Student: How does a small protein grip a surface that mixes greasy prolines, valines and a leucine with positively charged arginines and a lysine? That is the site here, on a PPOX class probable F420-dependent enzyme from Actinomycetes, and the binder is a 68-residue minibinder.

Target: MSAPPSRVEAFLSGPQPATLTTLRPDGSPHVVPVRFTWDGPAGRARVLTRAPSRKARNLTFRQGGRAALCQAEGFRWVTLEGVATVSADPERVAEAARRYTERYGSPPPDPLDRVVIEIAVDRVMNLNL

Starting binder: SKIYENVDAEKTIAAAEAADYEGAKKVLQKLTDGWVVALQFYDGPADEINKIYGPILSELEKIVAEKQ

A model of the two together, with the target as the first chain:
């Protein structure tokens, strides 16, 4: 029998978009809203985008880049942080698209250069859950 | 296709004006969601995306506030 979802996992299933923070090559922050999915058992967050996007390029110019996702609703929030990779692997992109469709009720855009940002989450911060 | 190329400002604003408070909030949320998706996948022309969505989102926020 699986355990019930934690308060964090329940909050992350809500409809609000998150902000994604990545660092440009010069170290300055890039912060934009995104839809994302959370895979609790794997400890992995996924963000679909296009390969030439600033967020994807911020994570491909060097290995081991970190990213952060913050989802907030009023006074409640969760931040997920970790090492991020960018993948064009069709199986990884397809998994991200299935999870996106399950969470948001419709498929994501499907451009030819679609990639998935995968964040191996190693830090979770939250308040007022 | 690019989601932001199909935004109909007049229809969206009219739908919010005709709705009750909860309905107007749903119209605002739906447009906000579209704006996020547009930026997430097409952020190279962010100025173009924001010129389309910004005035509509601003007007919807005003409409929602007036119905509260």
């Amino acid at each position: 029998m699986s355990a019930p979802p934690s308060r964090v996992e329940a909050f992350l299933s809500g409809p609000q978009p998150a902000t994604l923070t990545t660092l440009r090559p010069d170290g300055s922050p890039h912060v934009v809203p995104v839809r994302f999915t959370w895979d609790g058992p794997a400890g992995r967050a996924r963000v679909l985008t296009r390969a030439p996007s600033r967020k994807a390029r911020n994570l491909t110019f060097r290995q081991g880049g970190r990213a952060a996702l913050c989802q907030a609703e009023g006074f409640r929030w969760v931040t997920l942080e970790g090492v991020a990779t960018v993948s064009a692997d069709p199986e990884r992109v397809a998994e991200a698209a299935r999870r996106y469709t399950e969470r948001y009720g419709s498929p994501p855009p499907d451009p030819l250069d679609r990639v998935v940002i995968e964040i191996a989450v190693d830090r979770v911060m939250n308040l007022n859950l | 296709s690019k989601i932001y190329e199909n935004v109909d400002a007049e229809k969206t604003i009219a739908a919010a004006e005709a709705a009750d408070y909860e309905g107007a909030k749903k119209v605002l949320q739906k447009l906000t969601d579209g704006w996020v998706v547009a930026l997430q996948f097409y952020d190279g022309p962010a100025d173009e995306i924001n010129k389309i969505y910004g005035p509509i989102l601003s007007e919807l926020e005003k409409i929602v506030a007036e119905k509260q």

Tutor: Nonpolar groups favor burial, while charges need water or a partner. Every structure and binding outcome here is computed, not measured. At the start, the binder's second helix lays Trp35, Val36 and Leu39 against target Pro33, and Val37 and Phe41 against target Pro109. Binder Asp33 pairs with target Arg35, and binder Gln40 hydrogen-bonds to the target's backbone. Each trial is compared with the best design so far, the template.

Student: What does Gln29Ser/Val37Leu do to binding?

Tutor: It weakens predicted binding. In the template, binder Gln29 only grazes target Gln16, while Val37 rests on target Arg35 and Pro109. The longer leucine may fit poorly there, but the variant has no reliable pose, and either edit could be responsible.

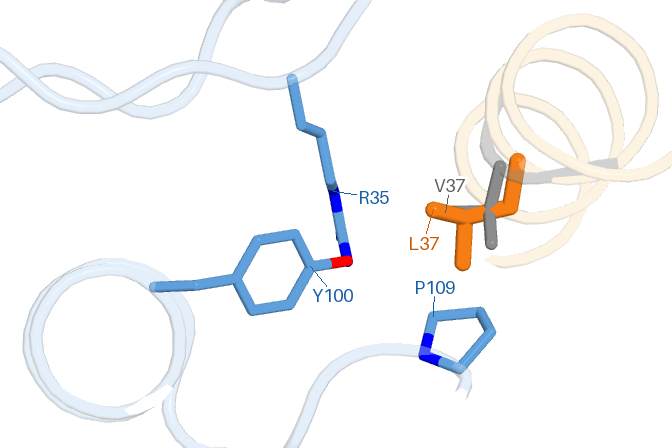
Val37Leu near target Arg35, Tyr100 and Pro109, with the old side chain gray, the new one orange and target residues blue. Dashes in these pictures mark polar contacts in a single prediction; a bond that most other predictions lack is treated as absent in the text.

Student: Suppose we introduce Phe41Asn/Asp43Glu. What happens?

Tutor: Predicted binding falls sharply, and the binder's placement becomes uncertain. Its Phe41 ring lies against target Leu48, Thr49, Pro109 and Pro111, whereas Asp43 just brushes target Ser53. Swapping that ring for a small amide is the likelier cause, though this trial cannot separate the edits.

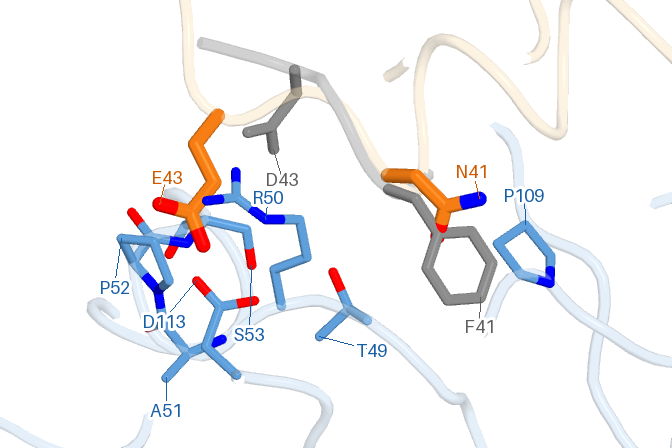
Phe41Asn/Asp43Glu laid onto the earlier pose, near target Thr49, Arg50, Ser53 and Pro109.

Student: Would Phe41Glu alone bind any differently from the template?

Tutor: Yes, far more weakly in the prediction, with no dependable pose. This isolates the ring. Despite the target's nearby arginines, an acid does not substitute, probably because burying a charge against leucine and proline is costly.

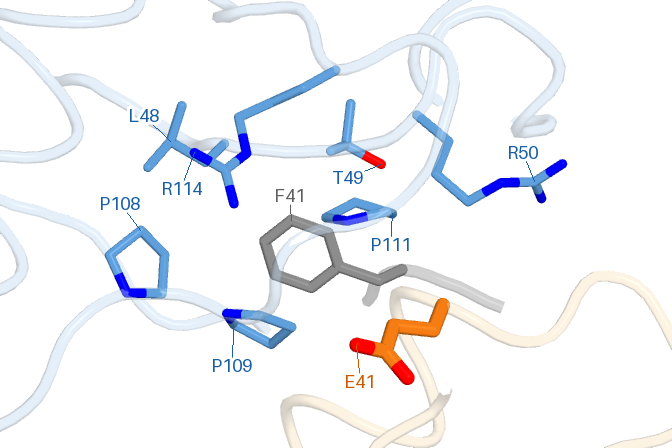
Phe41Glu near target Leu48, Arg50, Pro109, Pro111 and Arg114.

Student: Should Gln29Glu/Phe41Val count as a downgrade?

Tutor: Yes, a large predicted downgrade, again without a settled pose. Valine is nonpolar but may be too short to span the target from Leu48 to Pro111 as the ring does. The new charge at binder position 29 could also contribute.

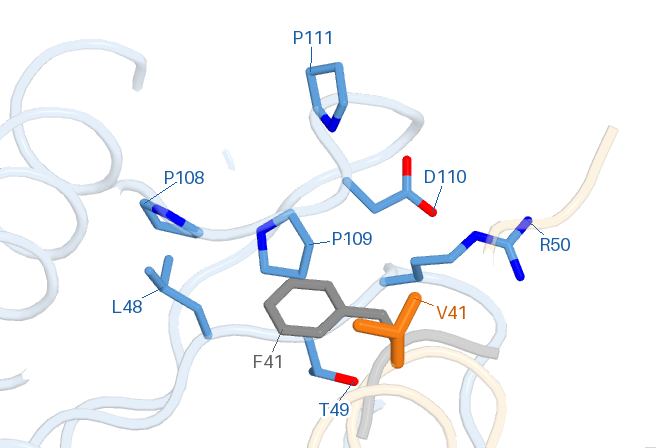
Phe41Val near target Leu48, Thr49, Pro109 and Pro111.

Student: Is the binder worse after Gln29Leu?

Tutor: Yes, it is expected to bind worse, and its pose is unresolved. The glutamine's faint contact with target Gln16 does not explain this. It does caution against blaming only the partner edits in the earlier trials that change binder Gln29.

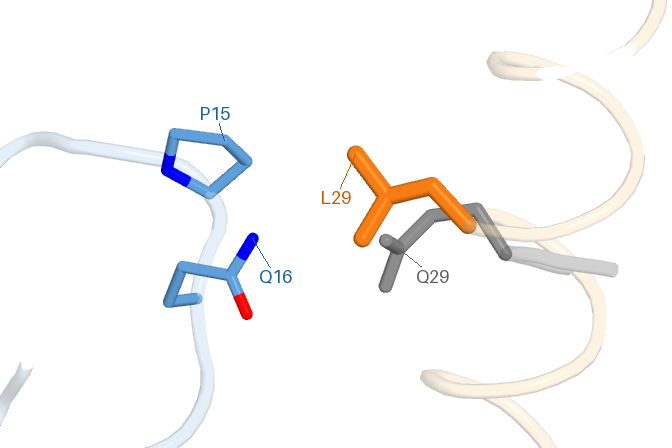
Gln29Leu near target Pro15 and Gln16.

Student: Is binding gained or reduced with Val36Ser?

Tutor: Reduced, by prediction. Binder Val36 nestles against target Pro17, Pro33 and Val34, and a small hydroxyl side chain presumably covers that nonpolar patch poorly. No trustworthy pose is available to check this.

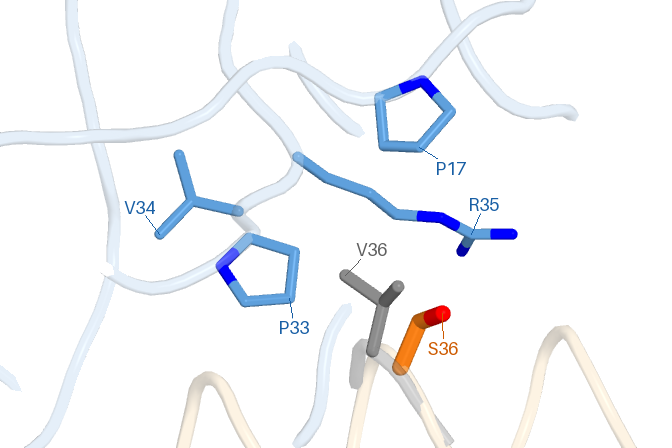
Val36Ser near target Pro17, Pro33, Val34 and Arg35.

Student: What does Gly44Glu do to binding?

Tutor: It greatly strengthens predicted binding, and this becomes the template. The glycine, in the loop after the binder's second helix, has no lasting target contact. Glutamate leans on target Arg54 and forms salt bridges with it and Arg57. Binder Phe41 also gains packing and a backbone hydrogen bond with target Arg50, and binder Asp43 reaches target His30. Pairing opposite charges seems to seat the whole segment.

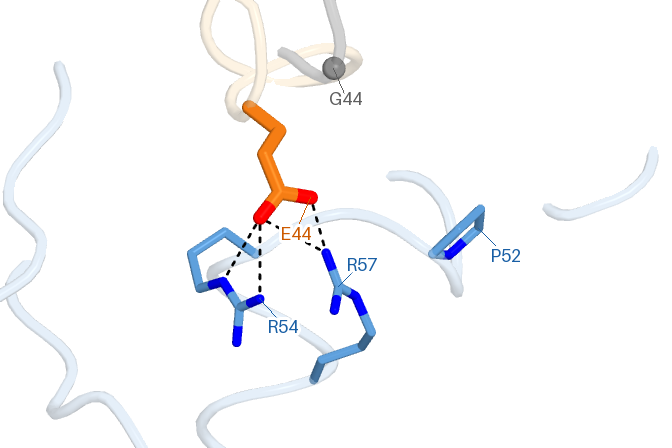
Gly44Glu near target Pro52, Arg54 and Arg57.

Student: Suppose we introduce Val36Tyr/Asp43Gln. What happens?

Tutor: Predicted binding drops steeply, leaving no convincing pose. In this template, binder Asp43 touches target His30, Ser53 and Arg54, hydrogen-bonds to the backbone of Arg54 and Lys55, and forms a salt bridge with Lys55. Neutral glutamine cannot make that bridge, and tyrosine may crowd the patch at target Pro33. Their shares of the loss are unknown.

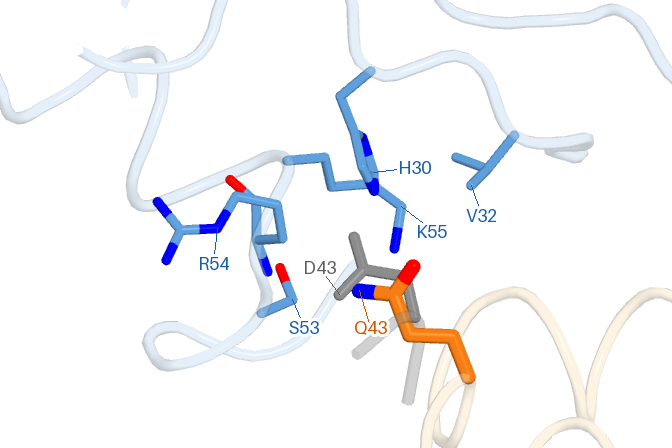
Asp43Gln near target His30, Ser53, Arg54 and Lys55.

Student: Would Gln40Met/Phe41Tyr bind any differently?

Tutor: No, essentially the same in the prediction, so the template stays. Methionine keeps the glutamine's packing on target Val34 and Arg35 and its main-chain bonds to Thr49 and Lys55, but loses the side-chain hydrogen bonds to the backbone of Arg35 and Leu48. Tyrosine preserves the ring's contacts and adds a hydrogen bond to the backbone of target Pro109. The edits may offset each other, or both may be harmless.

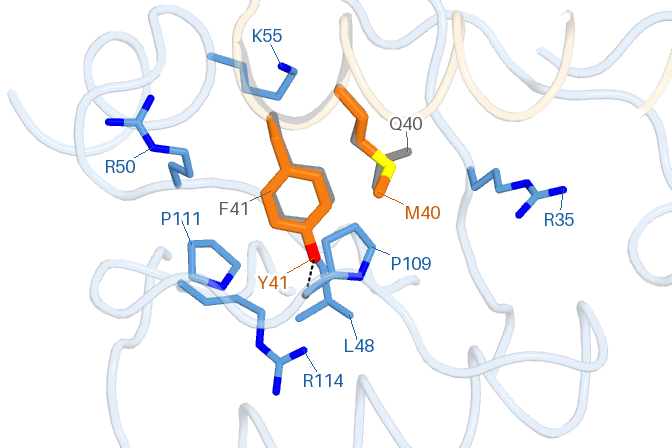
Gln40Met/Phe41Tyr near target Arg35, Leu48, Arg50, Lys55 and Pro109.

Student: Should Trp35Tyr/Val36Ile count as a downgrade?

Tutor: No, it is a predicted upgrade, and both edits enter the template. Binder Trp35 has no persistent target contact by now, and neither does the tyrosine. Isoleucine stays on target Pro33 and Val34 but leaves Pro17. Its extra carbon may improve the fit, though the contacts show no clear cause and neither edit is isolated.

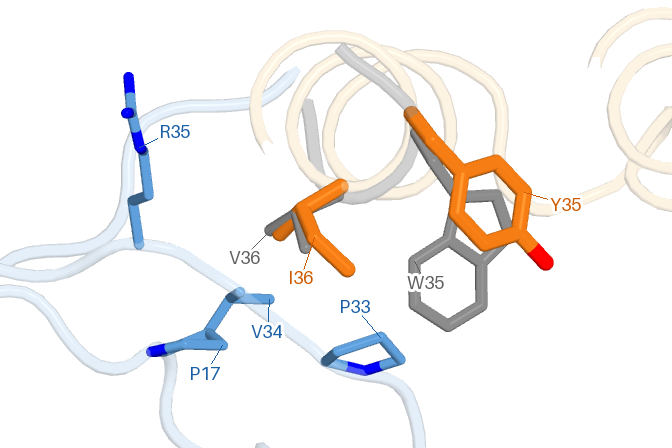
Trp35Tyr/Val36Ile near target Pro17, Pro33, Val34 and Arg35.

Student: Is the binder worse after Val37Met/Glu44Tyr?

Tutor: Yes, it is modelled to bind much worse. Methionine keeps the valine's contacts and adds target Tyr100, but the new tyrosine holds nothing steadily, giving up the salt bridges to target Arg54 and Arg57. Binder Asp43 also loses target His30 and its bond to the Lys55 backbone. The missing charge is a plausible cause, though methionine is not cleared.

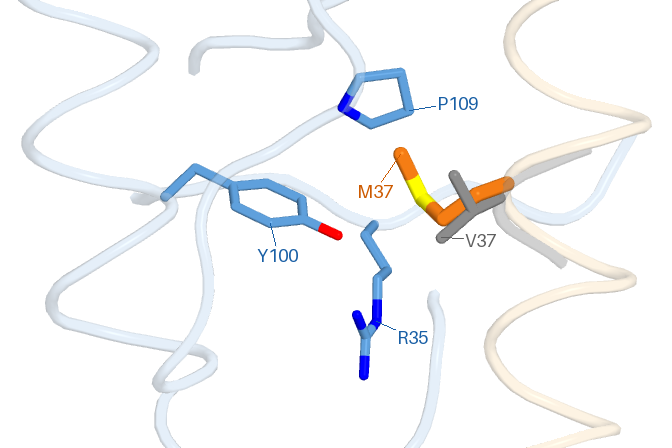
Val37Met near target Arg35, Tyr100 and Pro109.

Student: Is binding gained or reduced with Glu44Leu?

Tutor: Greatly reduced, in the prediction. Leucine finds no stable partner, both salt bridges vanish, and binder Gln40 and Phe41 lose backbone hydrogen bonds to target Lys55 and Arg50. New packing elsewhere, such as binder Phe41 on target Tyr100, does not compensate. With glycine and tyrosine also faring worse than glutamate, charge rather than bulk appears to matter here.

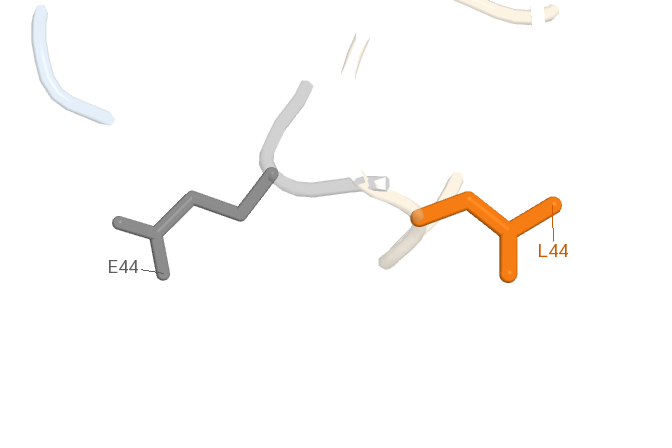
Glu44Leu, with the old binder laid onto the new pose and no target residue close enough to draw.

Student: What does Ile3Val/Asp43Leu do to binding?

Tutor: It weakens predicted binding severely. Valine loses the isoleucine's contact with target Pro109. Leucine lies against target Arg50, Pro52 and Ser53, without the aspartate's salt bridge or hydrogen bonds, and binder Phe41 slips off target Arg50 and Pro111. Nonpolar contact seems a poor replacement for that polar network, although Ile3Val may contribute.

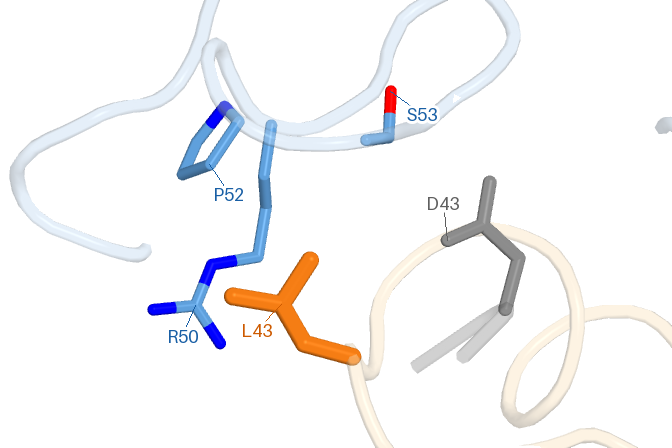
Asp43Leu near target Arg50, Pro52 and Ser53, with the old binder laid onto the new pose.

Student: Suppose we introduce Ala14Lys. What happens?

Tutor: Predicted binding stays put, and so does the template. This position is in the binder's first helix, where neither side chain engages the target, which probably explains why the added charge is tolerated.

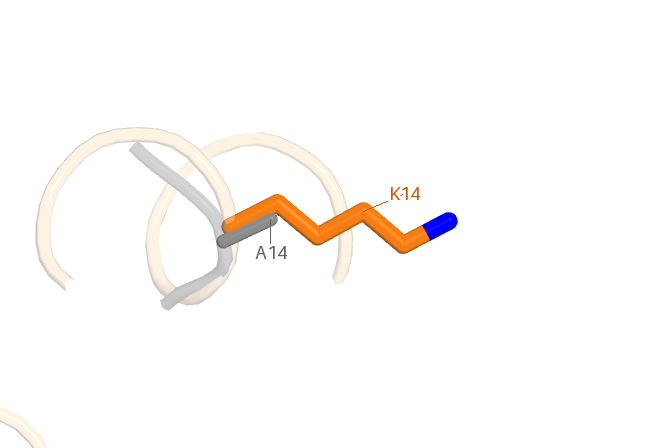
Ala14Lys, with no target residue close enough to draw.

Student: Would Phe41Val/Tyr42Asp bind any differently?

Tutor: Yes, it is expected to bind far more weakly. Valine retains target Arg50 and Pro109 and makes backbone hydrogen bonds, but loses the ring's packing on Leu48, Thr49, Pro111 and Arg114. Aspartate trades the tyrosine's packing on target Arg50 for a salt bridge. Both edits remove a ring, and the new charge pair does not rescue the variant.

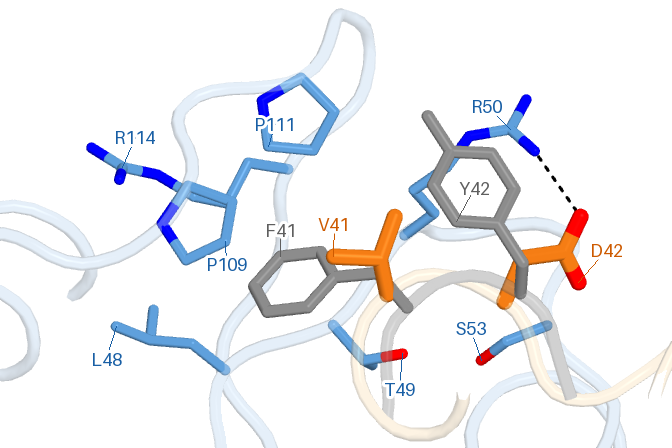
Phe41Val/Tyr42Asp near target Leu48, Arg50, Pro109, Pro111 and Arg114.

Student: Should Gly23Glu/Pro45Ala count as a downgrade?

Tutor: No, it is a predicted upgrade, and both edits are kept. Neither position contacts the target steadily, before or after. Binder Glu44, however, leaves target Arg54 and pairs with Arg50, while binder Ile3 leaves target Pro109. Replacing glycine may steady the second helix, and removing proline may let the loop adjust, but both explanations are inferences.

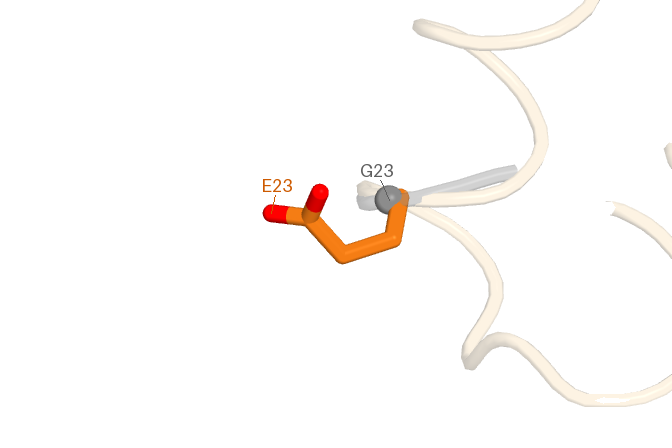
Gly23Glu, with no target residue close enough to draw.

Student: Which design is best overall?

Tutor: The one carrying Gly23Glu/Trp35Tyr/Val36Ile/Gly44Glu/Pro45Ala. It is predicted to bind far better than the start, with a confidently modelled interface.

Final binder: SKIYENVDAEKTIAAAEAADYEEAKKVLQKLTDGYIVALQFYDEAADEINKIYGPILSELEKIVAEKQ

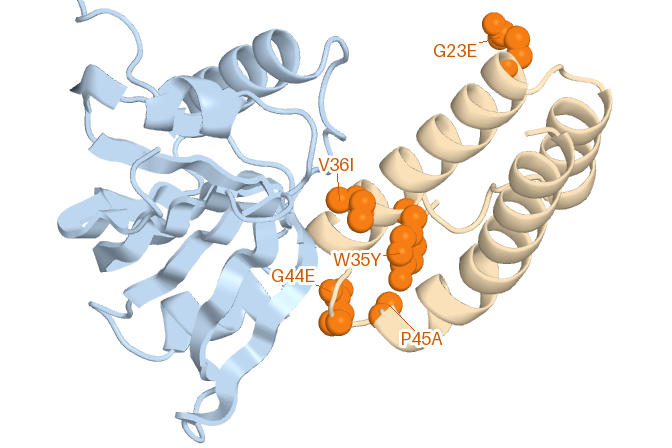
The whole final complex, with the target pale blue, the binder pale orange and side chains that differ from the start as orange spheres.

Student: So what does this target want from a binder?

Tutor: The predictions favor a helix that covers the nonpolar patches, followed by an acidic loop. Binder position 41 suits an aromatic ring against target Leu48, Pro109 and Pro111: phenylalanine, or tyrosine as seen alongside Gln40Met. Position 36 suits valine or isoleucine on target Pro33 and Val34. In the loop, Asp43 pairs with target Lys55 and the nearby backbone, while Glu44, the clearest single gain, pairs with a target arginine, finally Arg50.

Around these, binder Asp33 and Val37 meet target Arg35, Leu39 covers target Pro33, Tyr42 rests on target Arg50, and Gln40 bonds to the target's backbone, though none is tested alone. The predictions argue against small or acidic residues at binder position 41, serine at 36, uncharged residues at 44 and probably 43, and replacing Gln29, for reasons the contacts leave unexplained.